Student: The target is an acyl carrier protein from Eubacteriales, with this sequence: MDPQKNDLTEQEELKILGEILEAYIDTPIEKDAFLISDLGLDSFLIVYFISEVDDRFGVTIEMPEHVEYMTVQDVLDQLNQKN

The starting nanobody is: QVQLQESGGGLVQAGGSLRLSCAASGRTDDILAMGWYRQAPGKEREFVATISRRRIMLYADSVKGRFTISRDNAKNTVYLQMNSLKPEDTAVYYCAALILTGSGPPISPQGFEIYWGQGTQVTVSS

Structure prediction before any mutation:
Amino acid sequence: MDPQKNDLTEQEELKILGEILEAYIDTPIEKDAFLISDLGLDSFLIVYFISEVDDRFGVTIEMPEHVEYMTVQDVLDQLNQKN
Amino acid sequence: QVQLQESGGGLVQAGGSLRLSCAASGRTDDILAMGWYRQAPGKEREFVATISRRRIMLYADSVKGRFTISRDNAKNTVYLQMNSLKPEDTAVYYCAALILTGSGPPISPQGFEIYWGQGTQVTVSS
Repeated sequence: MDPQKNDLTEQEELKILGEILEAYIDTPIEKDAFLISDLGLDSFLIVYFISEVDDRFGVTIEMPEHVEYMTVQDVLDQLNQKN
Repeated sequence: QVQLQESGGGLVQAGGSLRLSCAASGRTDDILAMGWYRQAPGKEREFVATISRRRIMLYADSVKGRFTISRDNAKNTVYLQMNSLKPEDTAVYYCAALILTGSGPPISPQGFEIYWGQGTQVTVSS
């Protein structure tokens, strides 16, 4: 069975998220990583990151009330709900 | 380089409003996001609000519902509308910009720098 070329797997989505952050973070990102406490993103890099996600996936990510608890998986979950 | 010039600070009574402006000049095409931070005497500088070029916005919990950040991309200017001001909002407010550095190879994971304005004083009296 051929892979579905127009559907992104979670692994492909994670790779793209890593590419957006590659200039800022020199380690691979993990799904359970907190954007702030684990990846070290500050208030600026978070809004930049979400803007790039919107550009790359065509999905507007909803920002949570408490962004300090936002994880990479929270972003992936929103991408998968809208794919 | 990028220069940031704040304006609009001043003295205001509790419950009042002020609007801060920050105009960016110089190599403004490299600006990816702008925002406001503040520092009260004896405290560390704290985040207030940021806005990306695509108007993705983030606010500190202490200002949500009272402050609104906005930007005019044509003028490279961001604004902070501050309503329902409280004495605890008293601080020096700094404009800041996230810049993609384009000089030389990527030297570190910080291919980005933050540029700061000189600050503008906001004083909220009881």

Tutor: Every structure and binding outcome here is a computed prediction, and none comes from a measurement.

Student: How does the first mutant, L58I in the binder's CDR2, compare with the start?

Tutor: It is much less likely to bind, by the model. L58 rests against the target's S43 and V67, whereas the mutant has no reliably placed complex. Isoleucine branches closer to the backbone, but there are no new contacts to show whether that is the cause.

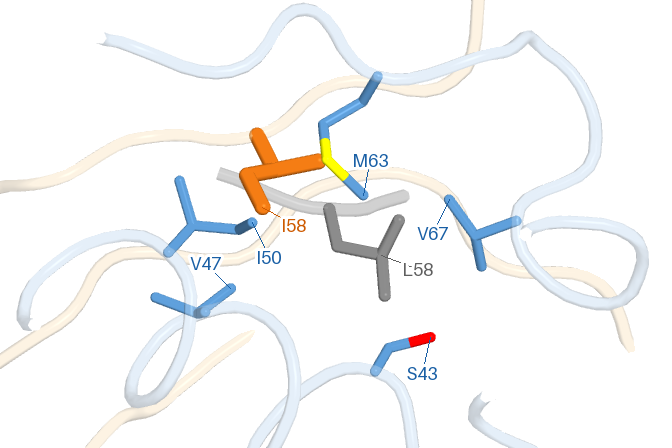
L58I is shown with the old side chain in gray, the new one in orange, and target residues including S43 and V67 in blue. These views use one predicted model apiece and draw its polar contacts as dashes; the description keeps to bonds found in a majority of the models.

Student: What about A33V+F112L?

Tutor: Predicted affinity is about the same, so the start remains the current lead. In CDR1, valine keeps alanine's contact with target F44 and adds V47 and Y48. In CDR3, the smaller leucine keeps target Y24 but loses L45 and Y48. Binder S52 also leaves target V47. The gains and losses may cancel.

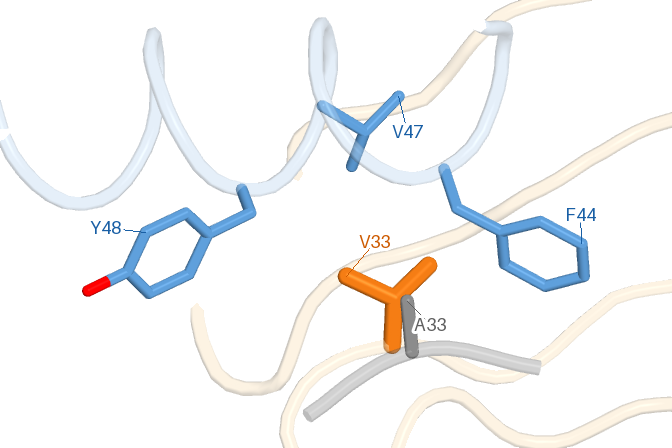
A33V is shown beside target F44, V47 and Y48.

Student: And a larger ring, F112W?

Tutor: That mutant is predicted to bind more weakly. F112 lies among the target's Y24, L45 and Y48, and with tryptophan the model finds no convincing arrangement. The site may lack room for the bigger ring.

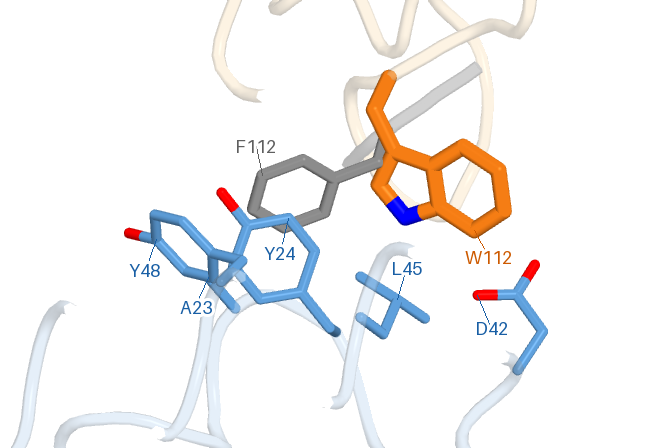
F112W appears with target residues including Y24, L45 and Y48.

Student: What does M34R+L58H do?

Tutor: The pair is computed to be strongly unfavorable, and its placement on the target is uncertain. M34 in CDR1 only grazes target F44, while L58 meets target S43 and V67. Replacing nonpolar side chains with charged or polar ones could disturb the interface or the nanobody's own core, but neither change can be blamed alone.

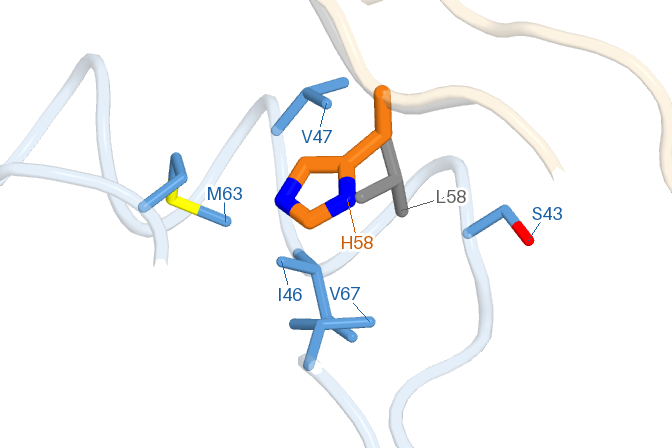
L58H is laid onto the earlier design's pose, near target S43, I46, V47, M63 and V67.

Student: How does I114R in CDR3 fare?

Tutor: Predicted affinity increases, and this becomes the current lead. Isoleucine touches target F44. Arginine preserves that contact and adds a salt bridge to target D42, although binder A33 slips away from F44. A long chain with a positive tip plausibly suits a spot where an acid neighbors an aromatic ring.

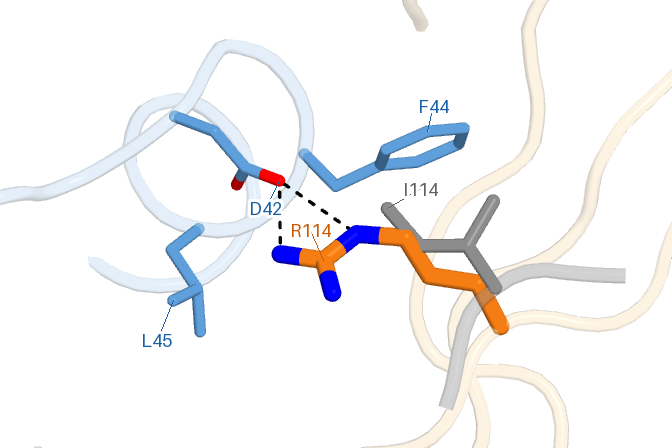
I114R is drawn with target D42, F44 and L45.

Student: What happens when R53W is added?

Tutor: The mutant is predicted to bind more tightly and takes over as the current lead. R53 in CDR2 has no stable partner, but tryptophan lies against the target's Y48, S51 and E52. Its broad ring probably makes an idle position useful by covering helix surface. Binder A33 also regains target F44, and binder R54 settles against target D54.

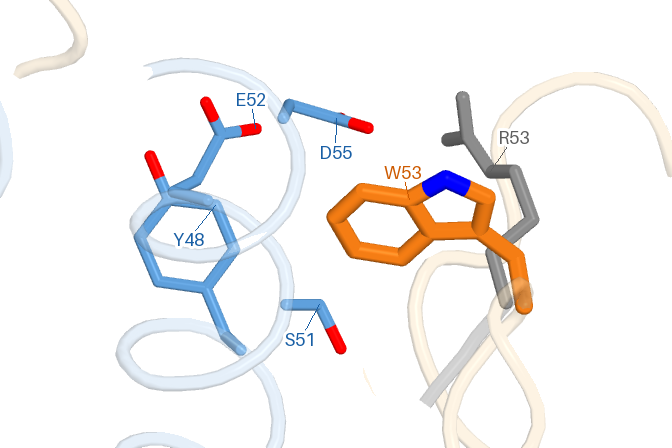
R53W is shown alongside target Y48, S51, E52 and D55.

Student: And I56F, in the same loop?

Tutor: Predicted affinity decreases. Isoleucine contacts the target's V47, I50 and S51. Phenylalanine keeps I50 and S51 and reaches target D54 and T60, but gives up V47. Despite some added packing elsewhere, binder Y37 loses a hydrogen bond to target S43. The ring may shift the interface away from a better fit.

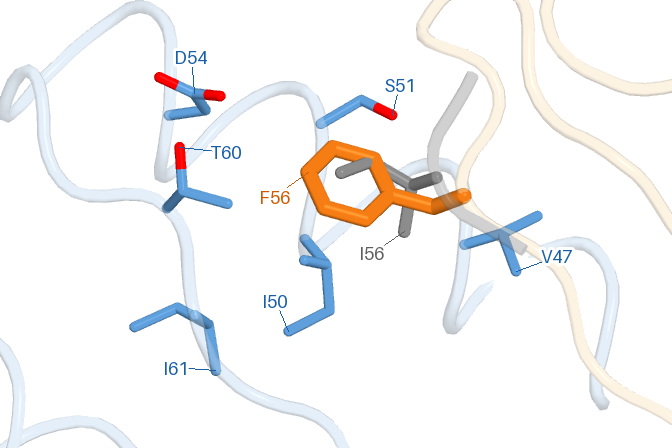
I56F appears among target residues including V47, I50, S51, D54 and T60.

Student: What about phenylalanine nearby, with L58F?

Tutor: It is computed to be roughly neutral and is not carried forward. In the current lead, L58 touches target S43, I46 and V67. The ring retains these and adds M63, so it appears to fit, but the extra contact brings no evident benefit.

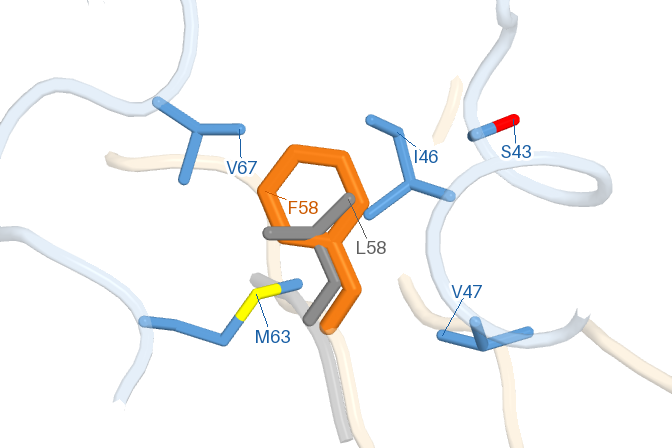
L58F is drawn with target S43, I46, V47, M63 and V67.

Student: How does R54Y compare?

Tutor: This one is predicted to bind more weakly. Tyrosine still lies against the target's S51, D54 and D55, but cannot form arginine's salt bridges to those aspartates. That suggests this acidic patch rewards positive charge beyond simple coverage.

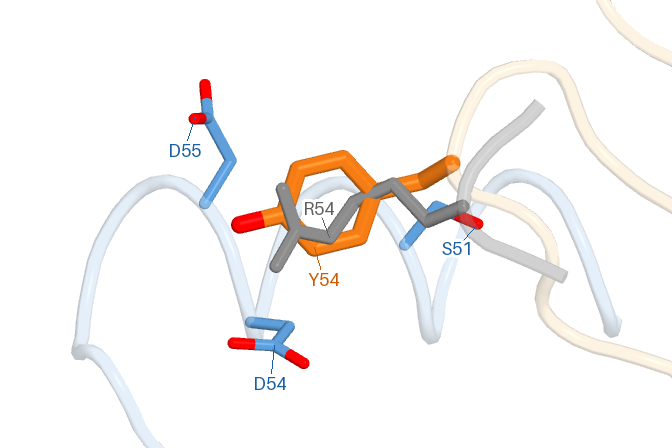
R54Y is shown next to target S51, D54 and D55.

Student: What is the result for S52K?

Tutor: Binding becomes far less likely, by the model. This small CDR2 serine sits against target V47 and hydrogen bonds to target S51. The lysine mutant yields no trustworthy complex, possibly because such a long side chain cannot fit so close to the helix.

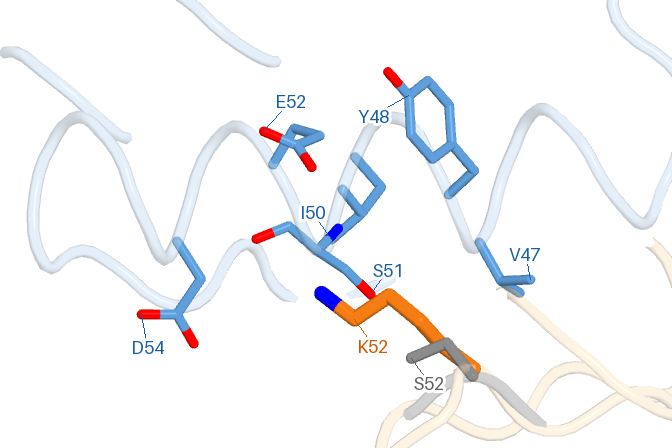
S52K is superimposed on the earlier design's pose, with target residues including V47, S51 and E52.

Student: And L98V, in CDR3?

Tutor: Predicted affinity hardly moves, and the current lead keeps leucine. Either side chain reaches target F44, so a shorter nonpolar group seems sufficient. Elsewhere, binder F47 gains contact with F44, while binder Y37 loses its hydrogen bond to target S43.

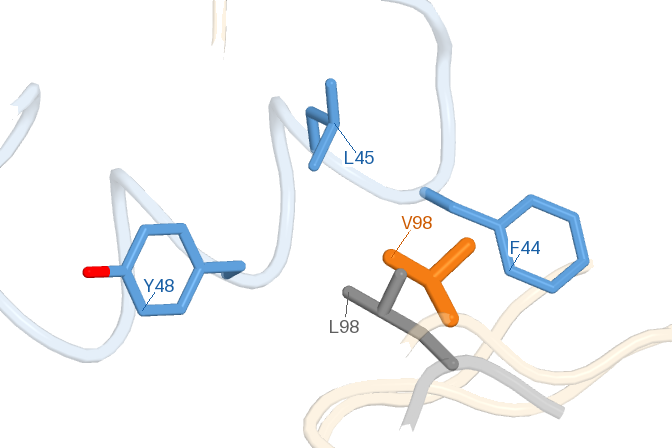
L98V appears beside target F44, L45 and Y48.

Student: What about L98W+R114Y?

Tutor: Together they are computed to be unfavorable. Tryptophan extends beyond target F44 to L45 and Y48. Tyrosine touches F44 and replaces the salt bridge to target D42 with a hydrogen bond. Crowding at 98 or the lost charge at 114 could be responsible, and this mutant cannot separate them.

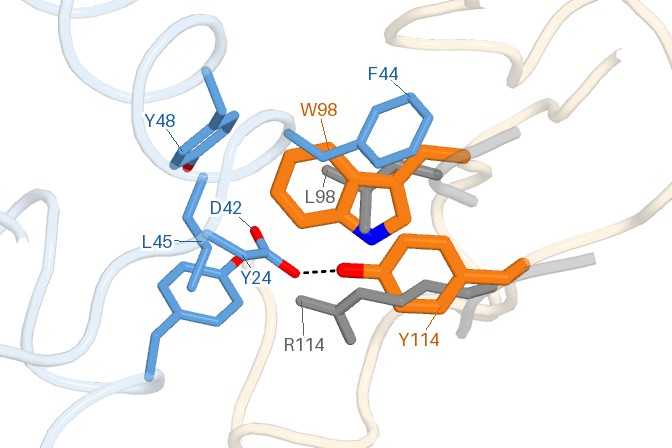
L98W+R114Y is shown with target Y24, D42, F44, L45 and Y48.

Student: How does T50E in CDR2 turn out?

Tutor: Predicted affinity decreases sharply. Threonine sits against target S43 and F44. Glutamate keeps both and adds hydrogen bonds to S43 and the F44 backbone, so the contacts do not readily explain the drop. One possibility is that burying a negative charge costs more than those bonds repay.

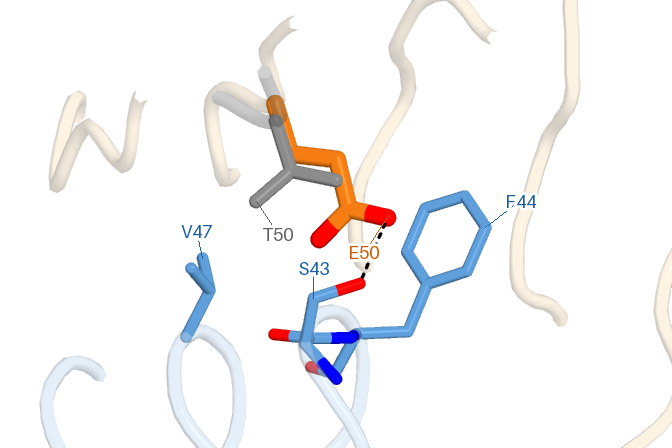
T50E is drawn near target S43, F44 and V47.

Student: What does L58I+R114M give?

Tutor: It is predicted to bind much more tightly, and both changes enter the current lead. I58 keeps leucine's contacts with target S43, I46 and V67 and adds V47 and M63. M114 gives up the salt bridge to target D42 and lies against F44. The binder's F47, I56 and L98 gain target F44, M63 and L45 respectively, though some contacts go, including the hydrogen bond from binder Y37.

Better nonpolar packing overall is a plausible reason, but neither change earns the credit alone. L58I is strongly unfavorable in the starting design's prediction, so its effect appears to depend on what occupies positions 53 and 114.

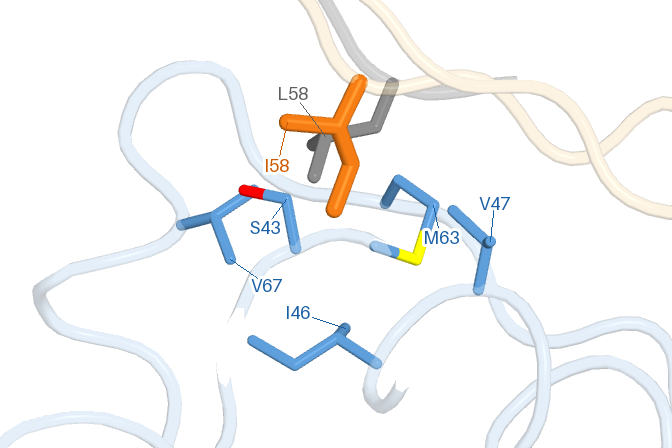
L58I is shown among target S43, I46, V47, M63 and V67.

Student: And L98F+G111A, both in CDR3?

Tutor: The pair is computed to be highly unfavorable. Phenylalanine adds target Y48 to leucine's contacts with F44 and L45, but binder F112 loses L45. G111 only brushes target A23, and alanine has no lasting contact. The new ring may compete with F112, or the loop may need glycine's flexibility.

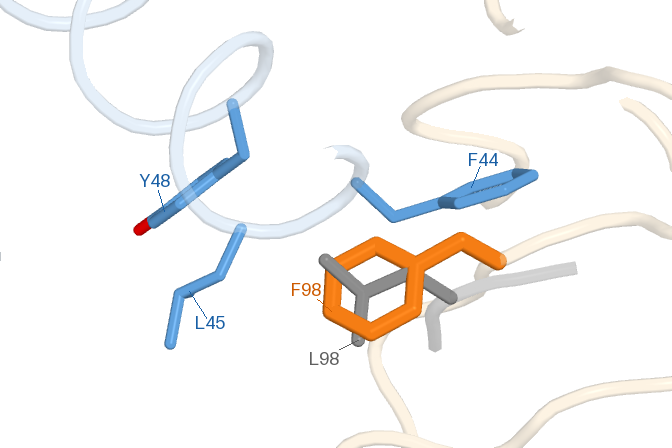
L98F appears with target F44, L45 and Y48.

Student: What happens with I58V?

Tutor: By the model, it is much less likely to bind. I58 spans the target's S43, I46, V47, M63 and V67, while the valine mutant has no dependable binding geometry. Valine keeps the branching but is a carbon shorter, and may not fill this patch.

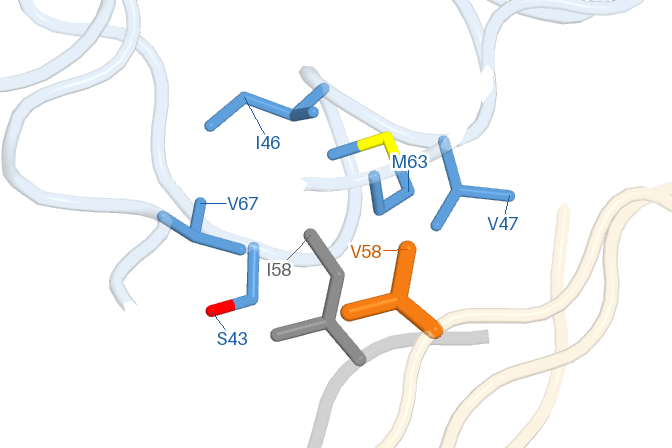
I58V is drawn beside target S43, I46, V47, M63 and V67.

Student: Which design ranks highest overall?

Tutor: The one carrying R53W+L58I+I114M relative to the start. It is predicted to bind far more tightly than the starting nanobody, and its interface is modelled with confidence.

Its sequence is: QVQLQESGGGLVQAGGSLRLSCAASGRTDDILAMGWYRQAPGKEREFVATISWRRIMIYADSVKGRFTISRDNAKNTVYLQMNSLKPEDTAVYYCAALILTGSGPPISPQGFEMYWGQGTQVTVSS

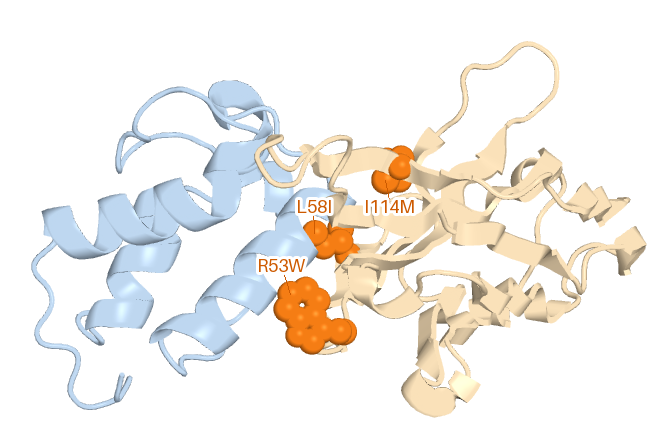
The whole final complex is shown with the target in pale blue, the binder in pale orange, and the side chains that differ from the start as orange spheres.

Student: So what does this target want from a binder?

Tutor: The predictions favor well-fitted nonpolar cover for its helical surface. Target F44 is central, surrounded by the binder's Y37, F47, T50, A96, L98 and M114. Leucine or valine serves at 98, while aromatic residues there appear only in unfavorable pairs. At 114, arginine improves on isoleucine, and methionine does better still when combined with I58.

Binder I56 and I58 cover the patch around target V47 and M63. Isoleucine is preferred to phenylalanine at 56, and the choice at 58 depends on the rest of the design. Aromatic side chains suit positions 53 and 112, where tryptophan and phenylalanine both meet target Y48. On the polar side, the predictions favor a small hydrogen-bonding serine at 52, facing target S51, and a positive arginine at 54, facing target D54 and D55.

They argue against glutamate at 50, lysine at 52, tyrosine at 54, valine at 58 and tryptophan at 112. Extra contacts alone are a poor guide, since several mutants touch more of the target with no gain in predicted affinity.